The target is Cmr5 from Acetobacteraceae, a protein associated with the type III-B CRISPR RAMP module. Its binding site is a patch of helices and connecting loops, where small residues and accessible backbone lie beside hydrophobic side chains and lysines.

Target sequence: MKEIEWSPTSGADAGKKFVITRMSAFAADKWARHTIKALIQAGVKVPPSGIKAGLLGMSGLAMNIFGYMDNEECDKAFEALMKCAKIVRAGTVPSEILDADIDDAETLVKLREEAFKLHVDFFKAAAYQISPLVAALTPQGDTANPQAA

The starting design is a helical minibinder of 94 residues: HLSMAEIYKLASKLLSEYLKDEGIPEDLIHLLAHGVTFAVKAMPKNADEAYEKLMEFIKEAEKDDKEEGEALRKIVEKNKDKIKEIFDILMKQQ

This is the structural model for those sequences.
Amino acid sequence: MKEIEWSPTSGADAGKKFVITRMSAFAADKWARHTIKALIQAGVKVPPSGIKAGLLGMSGLAMNIFGYMDNEECDKAFEALMKCAKIVRAGTVPSEILDADIDDAETLVKLREEAFKLHVDFFKAAAYQISPLVAALTPQGDTANPQAA
Amino acid sequence: HLSMAEIYKLASKLLSEYLKDEGIPEDLIHLLAHGVTFAVKAMPKNADEAYEKLMEFIKEAEKDDKEEGEALRKIVEKNKDKIKEIFDILMKQQ
């Protein structure tokens, strides 16, 4: 299971310590497939080149794709990512983040971004499996070998 | 006032129509449509500012895949007036 530590370097939450743990493989796979499906249901195409050119790989820009979802689907996706994060108070094990622990809205944005980074491989794999079915758009002149994921 | 996904669909349609003679692969049209959509949602003041936001998107795409980013840059620079017309249309939807 993949895990990272992250701390804000500026703002009201500077110096707080967070531990972000990837979902279990089964939960990560399910989350990724459901999230890709929500993009497809919004009518957005995720072409193989867009996956490689960084809709999913560009720092910060990848998070813009969640803006395509309606609020309910975006909230579900973000809640699952936030559940990956815990706070480490002095001398303690990682614990649930409480409302009082967060003073800066940017902290939540960054926690979601860091959590998403841990799931990129699952997200790319889901896009690869679904995108060829939905897109059916491998450029003419190459084999039909999908590059999505 | 259109959702982000609705702007993307309109941008895809406009790009396909306005750039039909450029022979652009479908995948690049859709990638460009994402960049156009992100530029509109950044709430630019005018088509010139929207164009500069699109060029920022292309710069980021070049970091991830130089060849694709350069291809997008050439297309957008060659068709600057058409791209600005597309932004004028899309921004009216905001």

At the start, the binder's first two helices cover the target's loop around Lys45 and the helical surface around Tyr68. Its third and fourth helices reach target residues from Ser49 to Leu61. Every swap is made in the binder and judged against the working design, the best one so far. None of these binders has been made or tested, so all structures and binding effects are predictions.

What happens on changing lysine 9 to isoleucine? The swap is predicted to impair binding severely. Lys9, in the binder's first helix, rests against the target's loop residue Gly43, whereas the Ile9 design cannot be placed reliably on the target. A long, flexible, charged side chain may suit this loop better than a branched hydrophobic one.

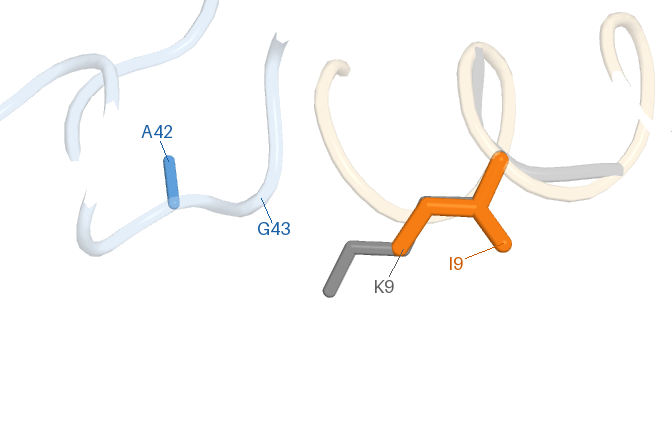
Lysine 9 to isoleucine is shown in an overlay near target Ala42 and Gly43, with the old side chain gray, the new one orange and target residues blue. The close-ups each come from a single predicted structure, whose polar contacts are dashed; the discussion ignores those that don't recur across predictions.

How does aspartate 64 to tryptophan fare? It is computed to be unfavorable. Asp64, in the third helix, lies against target Ala53 and Gly54, and with tryptophan there is no dependable model of the complex. This close approach to the target's backbone may call for a small side chain that accepts hydrogen bonds.

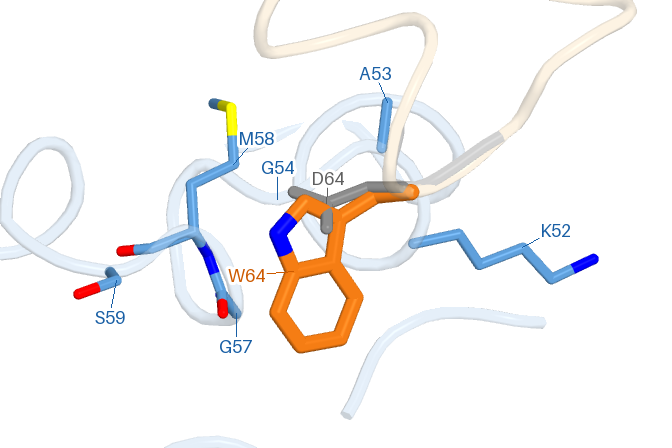
An overlay shows aspartate 64 to tryptophan beside target Ala53, Gly54 and Met58.

What if histidine 30 to asparagine is paired with glutamate 60 to leucine? Together they are predicted to impair binding greatly. In the working design, His30 of the second helix meets target Lys45 and Pro47, while Glu60 of the third meets target Met58 and Leu61. The new design's position is uncertain. Losing the histidine ring against proline could matter, as could losing the glutamate's charge, but the effects cannot be separated.

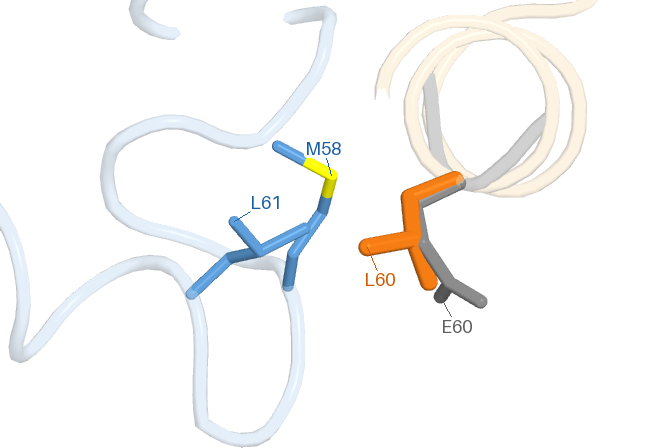
Glutamate 60 to leucine is overlaid next to target Met58 and Leu61.

What comes of changing histidine 34 to phenylalanine? The result is computed to be highly unfavorable. His34, in the second helix, sits against target Leu55 and Tyr68 and forms hydrogen bonds with that tyrosine and the backbone of target Lys45. Phenylalanine keeps a flat ring but cannot make those bonds, which probably explains why no convincing complex emerges.

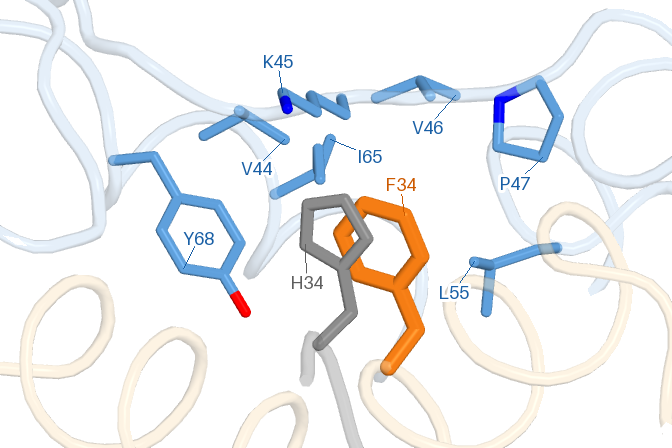
Histidine 34 to phenylalanine appears among target Val44, Lys45, Leu55 and Tyr68.

How does the binder respond to serine 12 to aspartate? This swap is predicted to improve binding greatly. Ser12, in the first helix, has no consistent contact with the target, while Asp12 just grazes target Lys45. Opposite charges attract without needing tight packing, so that may be the source of the gain, though so light a contact leaves the explanation tentative. Asp12 is carried forward in the working design.

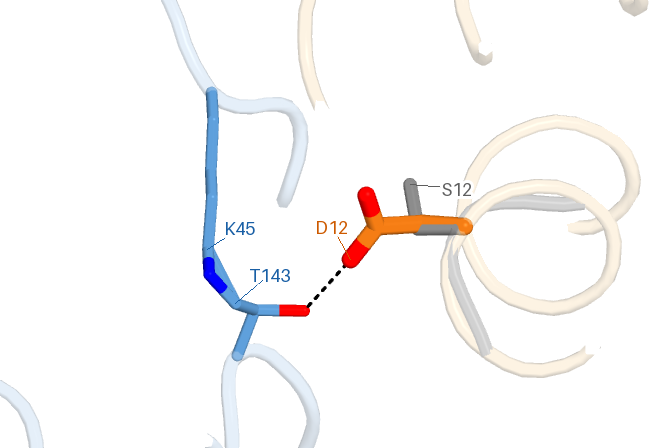
An overlay shows serine 12 to aspartate with target Lys45 and Thr143.

What follows from methionine 4 to proline together with phenylalanine 38 to aspartate? The pair is computed to be strongly unfavorable. Met4, early in the first helix, covers target Gly67 and Tyr68, and Phe38, in the second, presses against target Leu55, Asn64 and Tyr68. After the swaps, the binder has no well-defined place on the target. Proline lacks methionine's reach, and aspartate brings a charge to a largely hydrophobic patch, so either could be responsible.

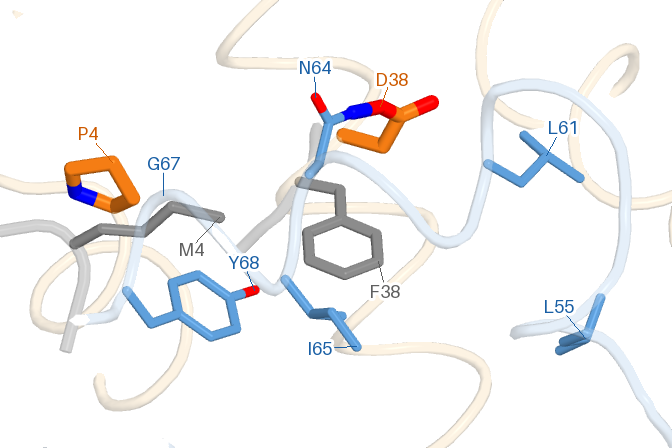
Methionine 4 to proline and phenylalanine 38 to aspartate are drawn with target Leu55, Asn64, Gly67 and Tyr68.

What is the effect of aspartate 64 to lysine? The charge reversal is predicted to impair binding. Lys64 touches target Ala53 and Gly54 just as Asp64 does, and binder Glu68 gains a hydrogen bond to the backbone of target Ala53, so the contacts alone do not explain the loss. Taken with the tryptophan design, it suggests a preference for a short acidic residue here. Asp64 stays.

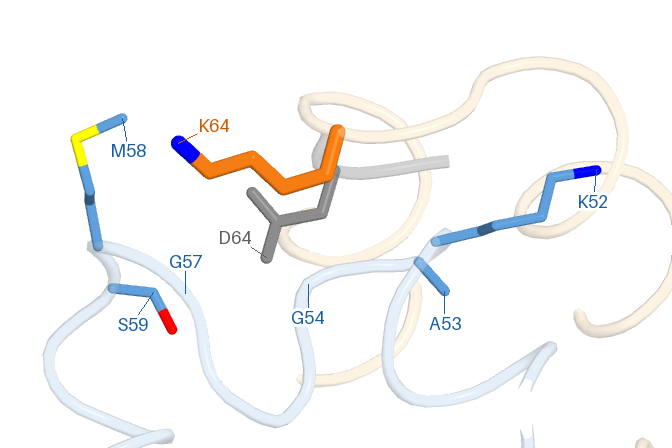
Aspartate 64 to lysine is seen beside target Lys52, Ala53 and Gly54.

How do lysine 9 to asparagine and aspartate 27 to leucine perform together? They are predicted to impair binding sharply. Lys9 ordinarily meets target Gly43, while Asp27, in the second helix, touches target Ser49 and hydrogen bonds to it through its own backbone. The altered design gives no trustworthy arrangement. Asparagine may be too short to replace lysine, and leucine may suit the polar serine poorly, but neither swap is examined alone.

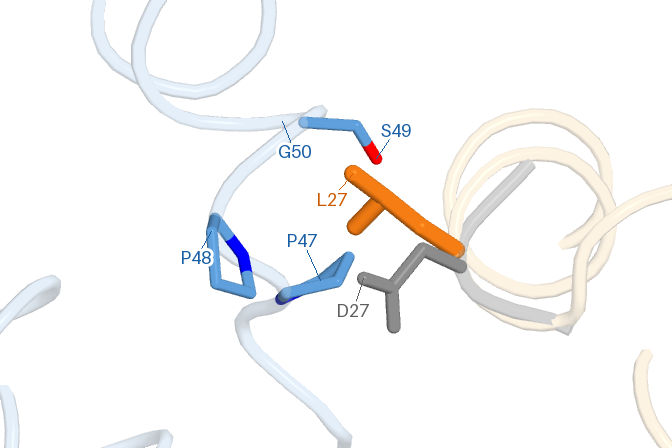
Aspartate 27 to leucine is overlaid near target Pro47, Pro48, Ser49 and Gly50.

Where does histidine 34 to glutamate lead? It is computed to be very unfavorable. In the working design, His34 nestles among target Val44, Leu55 and Tyr68, keeping its hydrogen bonds to that tyrosine and the target's Lys45 backbone. With Glu34, the complex cannot be modelled with any assurance. Phenylalanine offers a ring without polarity and glutamate polarity without a ring, so this pocket seems to want both.

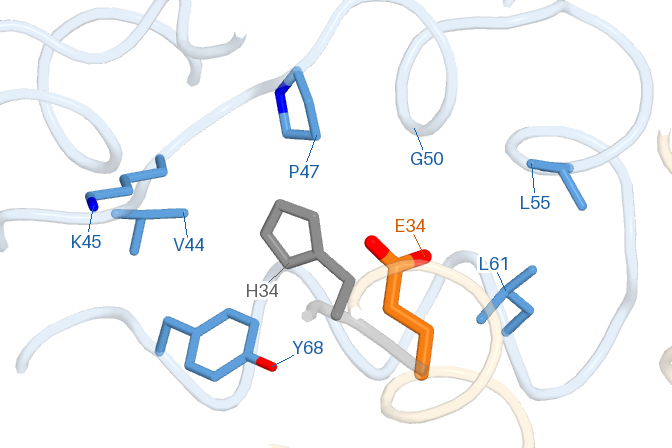
Histidine 34 to glutamate is shown with target Val44, Lys45, Leu55 and Tyr68.

What does glutamate 68 to lysine do? Predicted binding is essentially unchanged. Binder Glu68, in the fourth helix, touches target Ser49 and Lys52, and Lys68 keeps only the serine contact. Since reversing the charge makes so little difference, attraction between the glutamate and target Lys52 probably contributes little. The working design stays as it is.

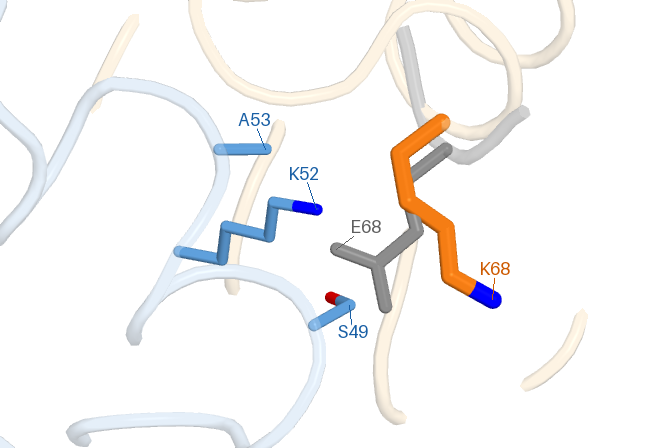
Glutamate 68 to lysine appears next to target Ser49, Lys52 and Ala53.

What about methionine 4 to leucine with histidine 30 to glutamine? This combination is computed to be unfavorable. Leu4 retains the contacts with target Gly67 and Tyr68, and Gln30 those with target Lys45 and Pro47. Binder Lys41 even gains a hydrogen bond to target Asn64, so the contacts offer no clear cause. The flexible methionine or the flat histidine may simply fit the same neighbors more closely.

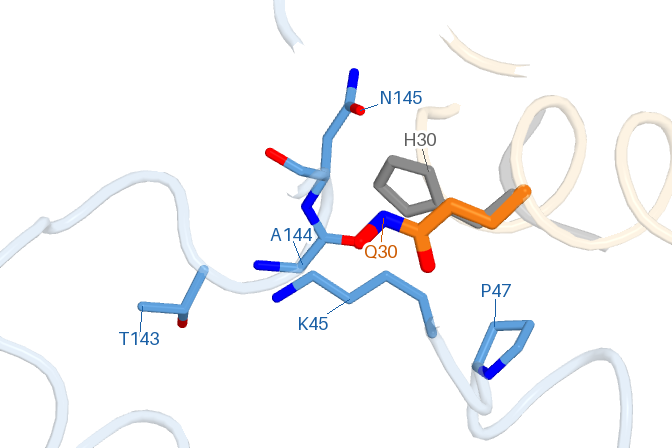
Histidine 30 to glutamine is drawn beside target Lys45 and Pro47.

How does a design with both histidine 34 to phenylalanine and phenylalanine 38 to aspartate compare? These swaps are predicted to impair binding heavily. His34 and Phe38 lie a turn apart on the second helix and share target Leu55 and Tyr68 as partners. Without them, where the binder sits is unclear. Phe34 alone already brings a large predicted loss, so this design says little about Asp38 itself.

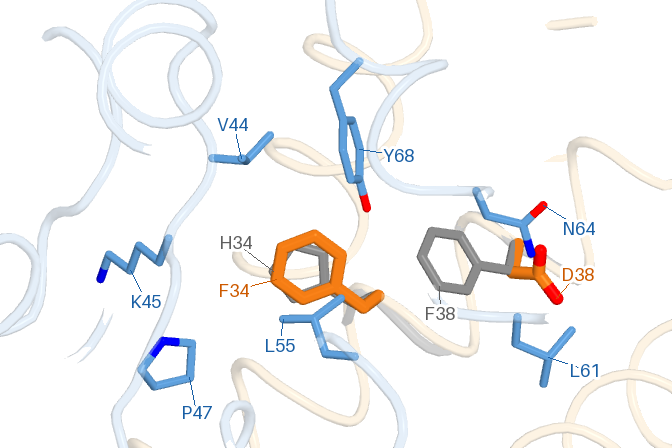
An overlay shows histidine 34 to phenylalanine and phenylalanine 38 to aspartate among target Lys45, Leu55, Asn64 and Tyr68.

What results from lysine 9 to leucine alongside leucine 31 to asparagine? The outcome is computed to be highly unfavorable. Before the swaps, Lys9 meets target Gly43, and Leu31 of the second helix lies over target Ser49 and Gly50. Afterward, no reliable complex is found. Leucine at position 9 may share isoleucine's drawback, and polar asparagine may be a poorer cover for the flat surface at target Gly50, though their shares are unknown.

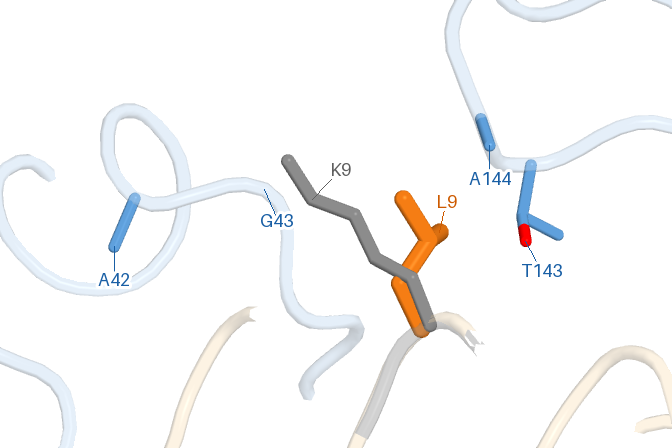
Lysine 9 to leucine is overlaid near target Ala42 and Gly43.

What happens with methionine 4 to lysine? The swap is predicted to impair binding severely. Met4 lies against target Gly67 and Tyr68, whereas the Lys4 design has no settled position. Both side chains are long and flexible, which points to lysine's charge as the likely problem where methionine offers a nonpolar surface.

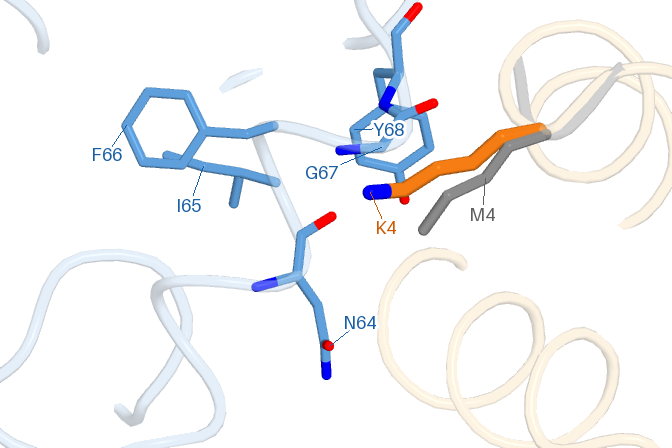
An overlay shows methionine 4 to lysine with target Asn64, Gly67 and Tyr68.

How do lysine 41 to asparagine and glutamate 68 to isoleucine fare together? They are predicted to improve binding greatly. Position 41, in the second helix, makes no consistent target contact as either residue. Ile68 keeps the glutamate's contacts with target Ser49 and Lys52 and adds Ala53, while binder Asp65 loses its contact with target Lys52. Isoleucine plausibly suits the alanine's methyl group and the lysine's hydrocarbon stem, but the gain cannot be assigned to either swap alone. Both are carried forward.

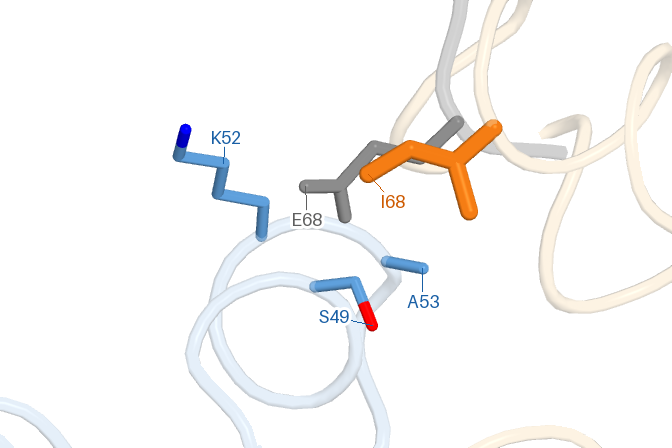
Glutamate 68 to isoleucine is shown against target Ser49, Lys52 and Ala53.

The best design overall combines serine 12 to aspartate, lysine 41 to asparagine and glutamate 68 to isoleucine. It is computed to be far more favorable than the start, and its interface is modelled with confidence.

Final sequence: HLSMAEIYKLADKLLSEYLKDEGIPEDLIHLLAHGVTFAVNAMPKNADEAYEKLMEFIKEAEKDDKEIGEALRKIVEKNKDKIKEIFDILMKQQ

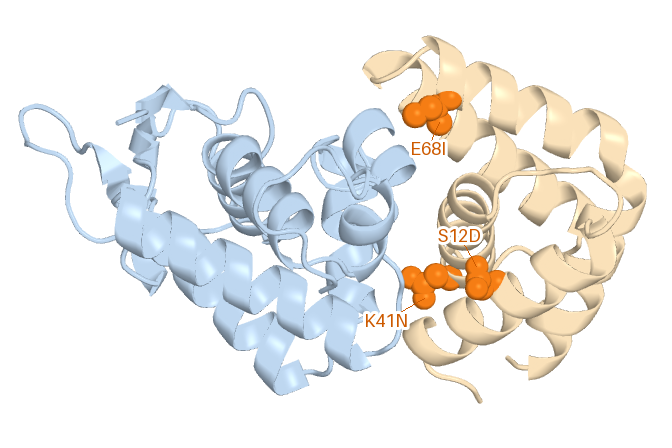
The whole final complex has the target in pale blue and the binder in pale orange, with binder Asp12, Asn41 and Ile68 as orange spheres.

The predictions favor a binder that surrounds target Tyr68 with uncharged side chains, here Met4, Tyr8, His34, Thr37 and Phe38. The clearest preferences in this group are for a nonpolar methionine at position 4 and for histidine at 34, whose ring both packs and forms hydrogen bonds. Along the target's loop, they favor lysine at binder position 9 and aspartate at 12, which forms a salt bridge with target Lys45 in the final model. Near target Ala53, they favor a short aspartate at position 64, hydrogen bonded in that model to the backbone of target Gly54, and a hydrophobic isoleucine at 68, at least in company with Asn41.

The changes they disfavor are a positive charge at binder position 4, a hydrophobic residue at 9, a purely nonpolar ring or an acid at 34, and a bulky or basic side chain at 64. Binder Asp27, His30, Leu31, Phe38 and Glu60 also appear worth keeping, though the evidence for each comes only from paired swaps.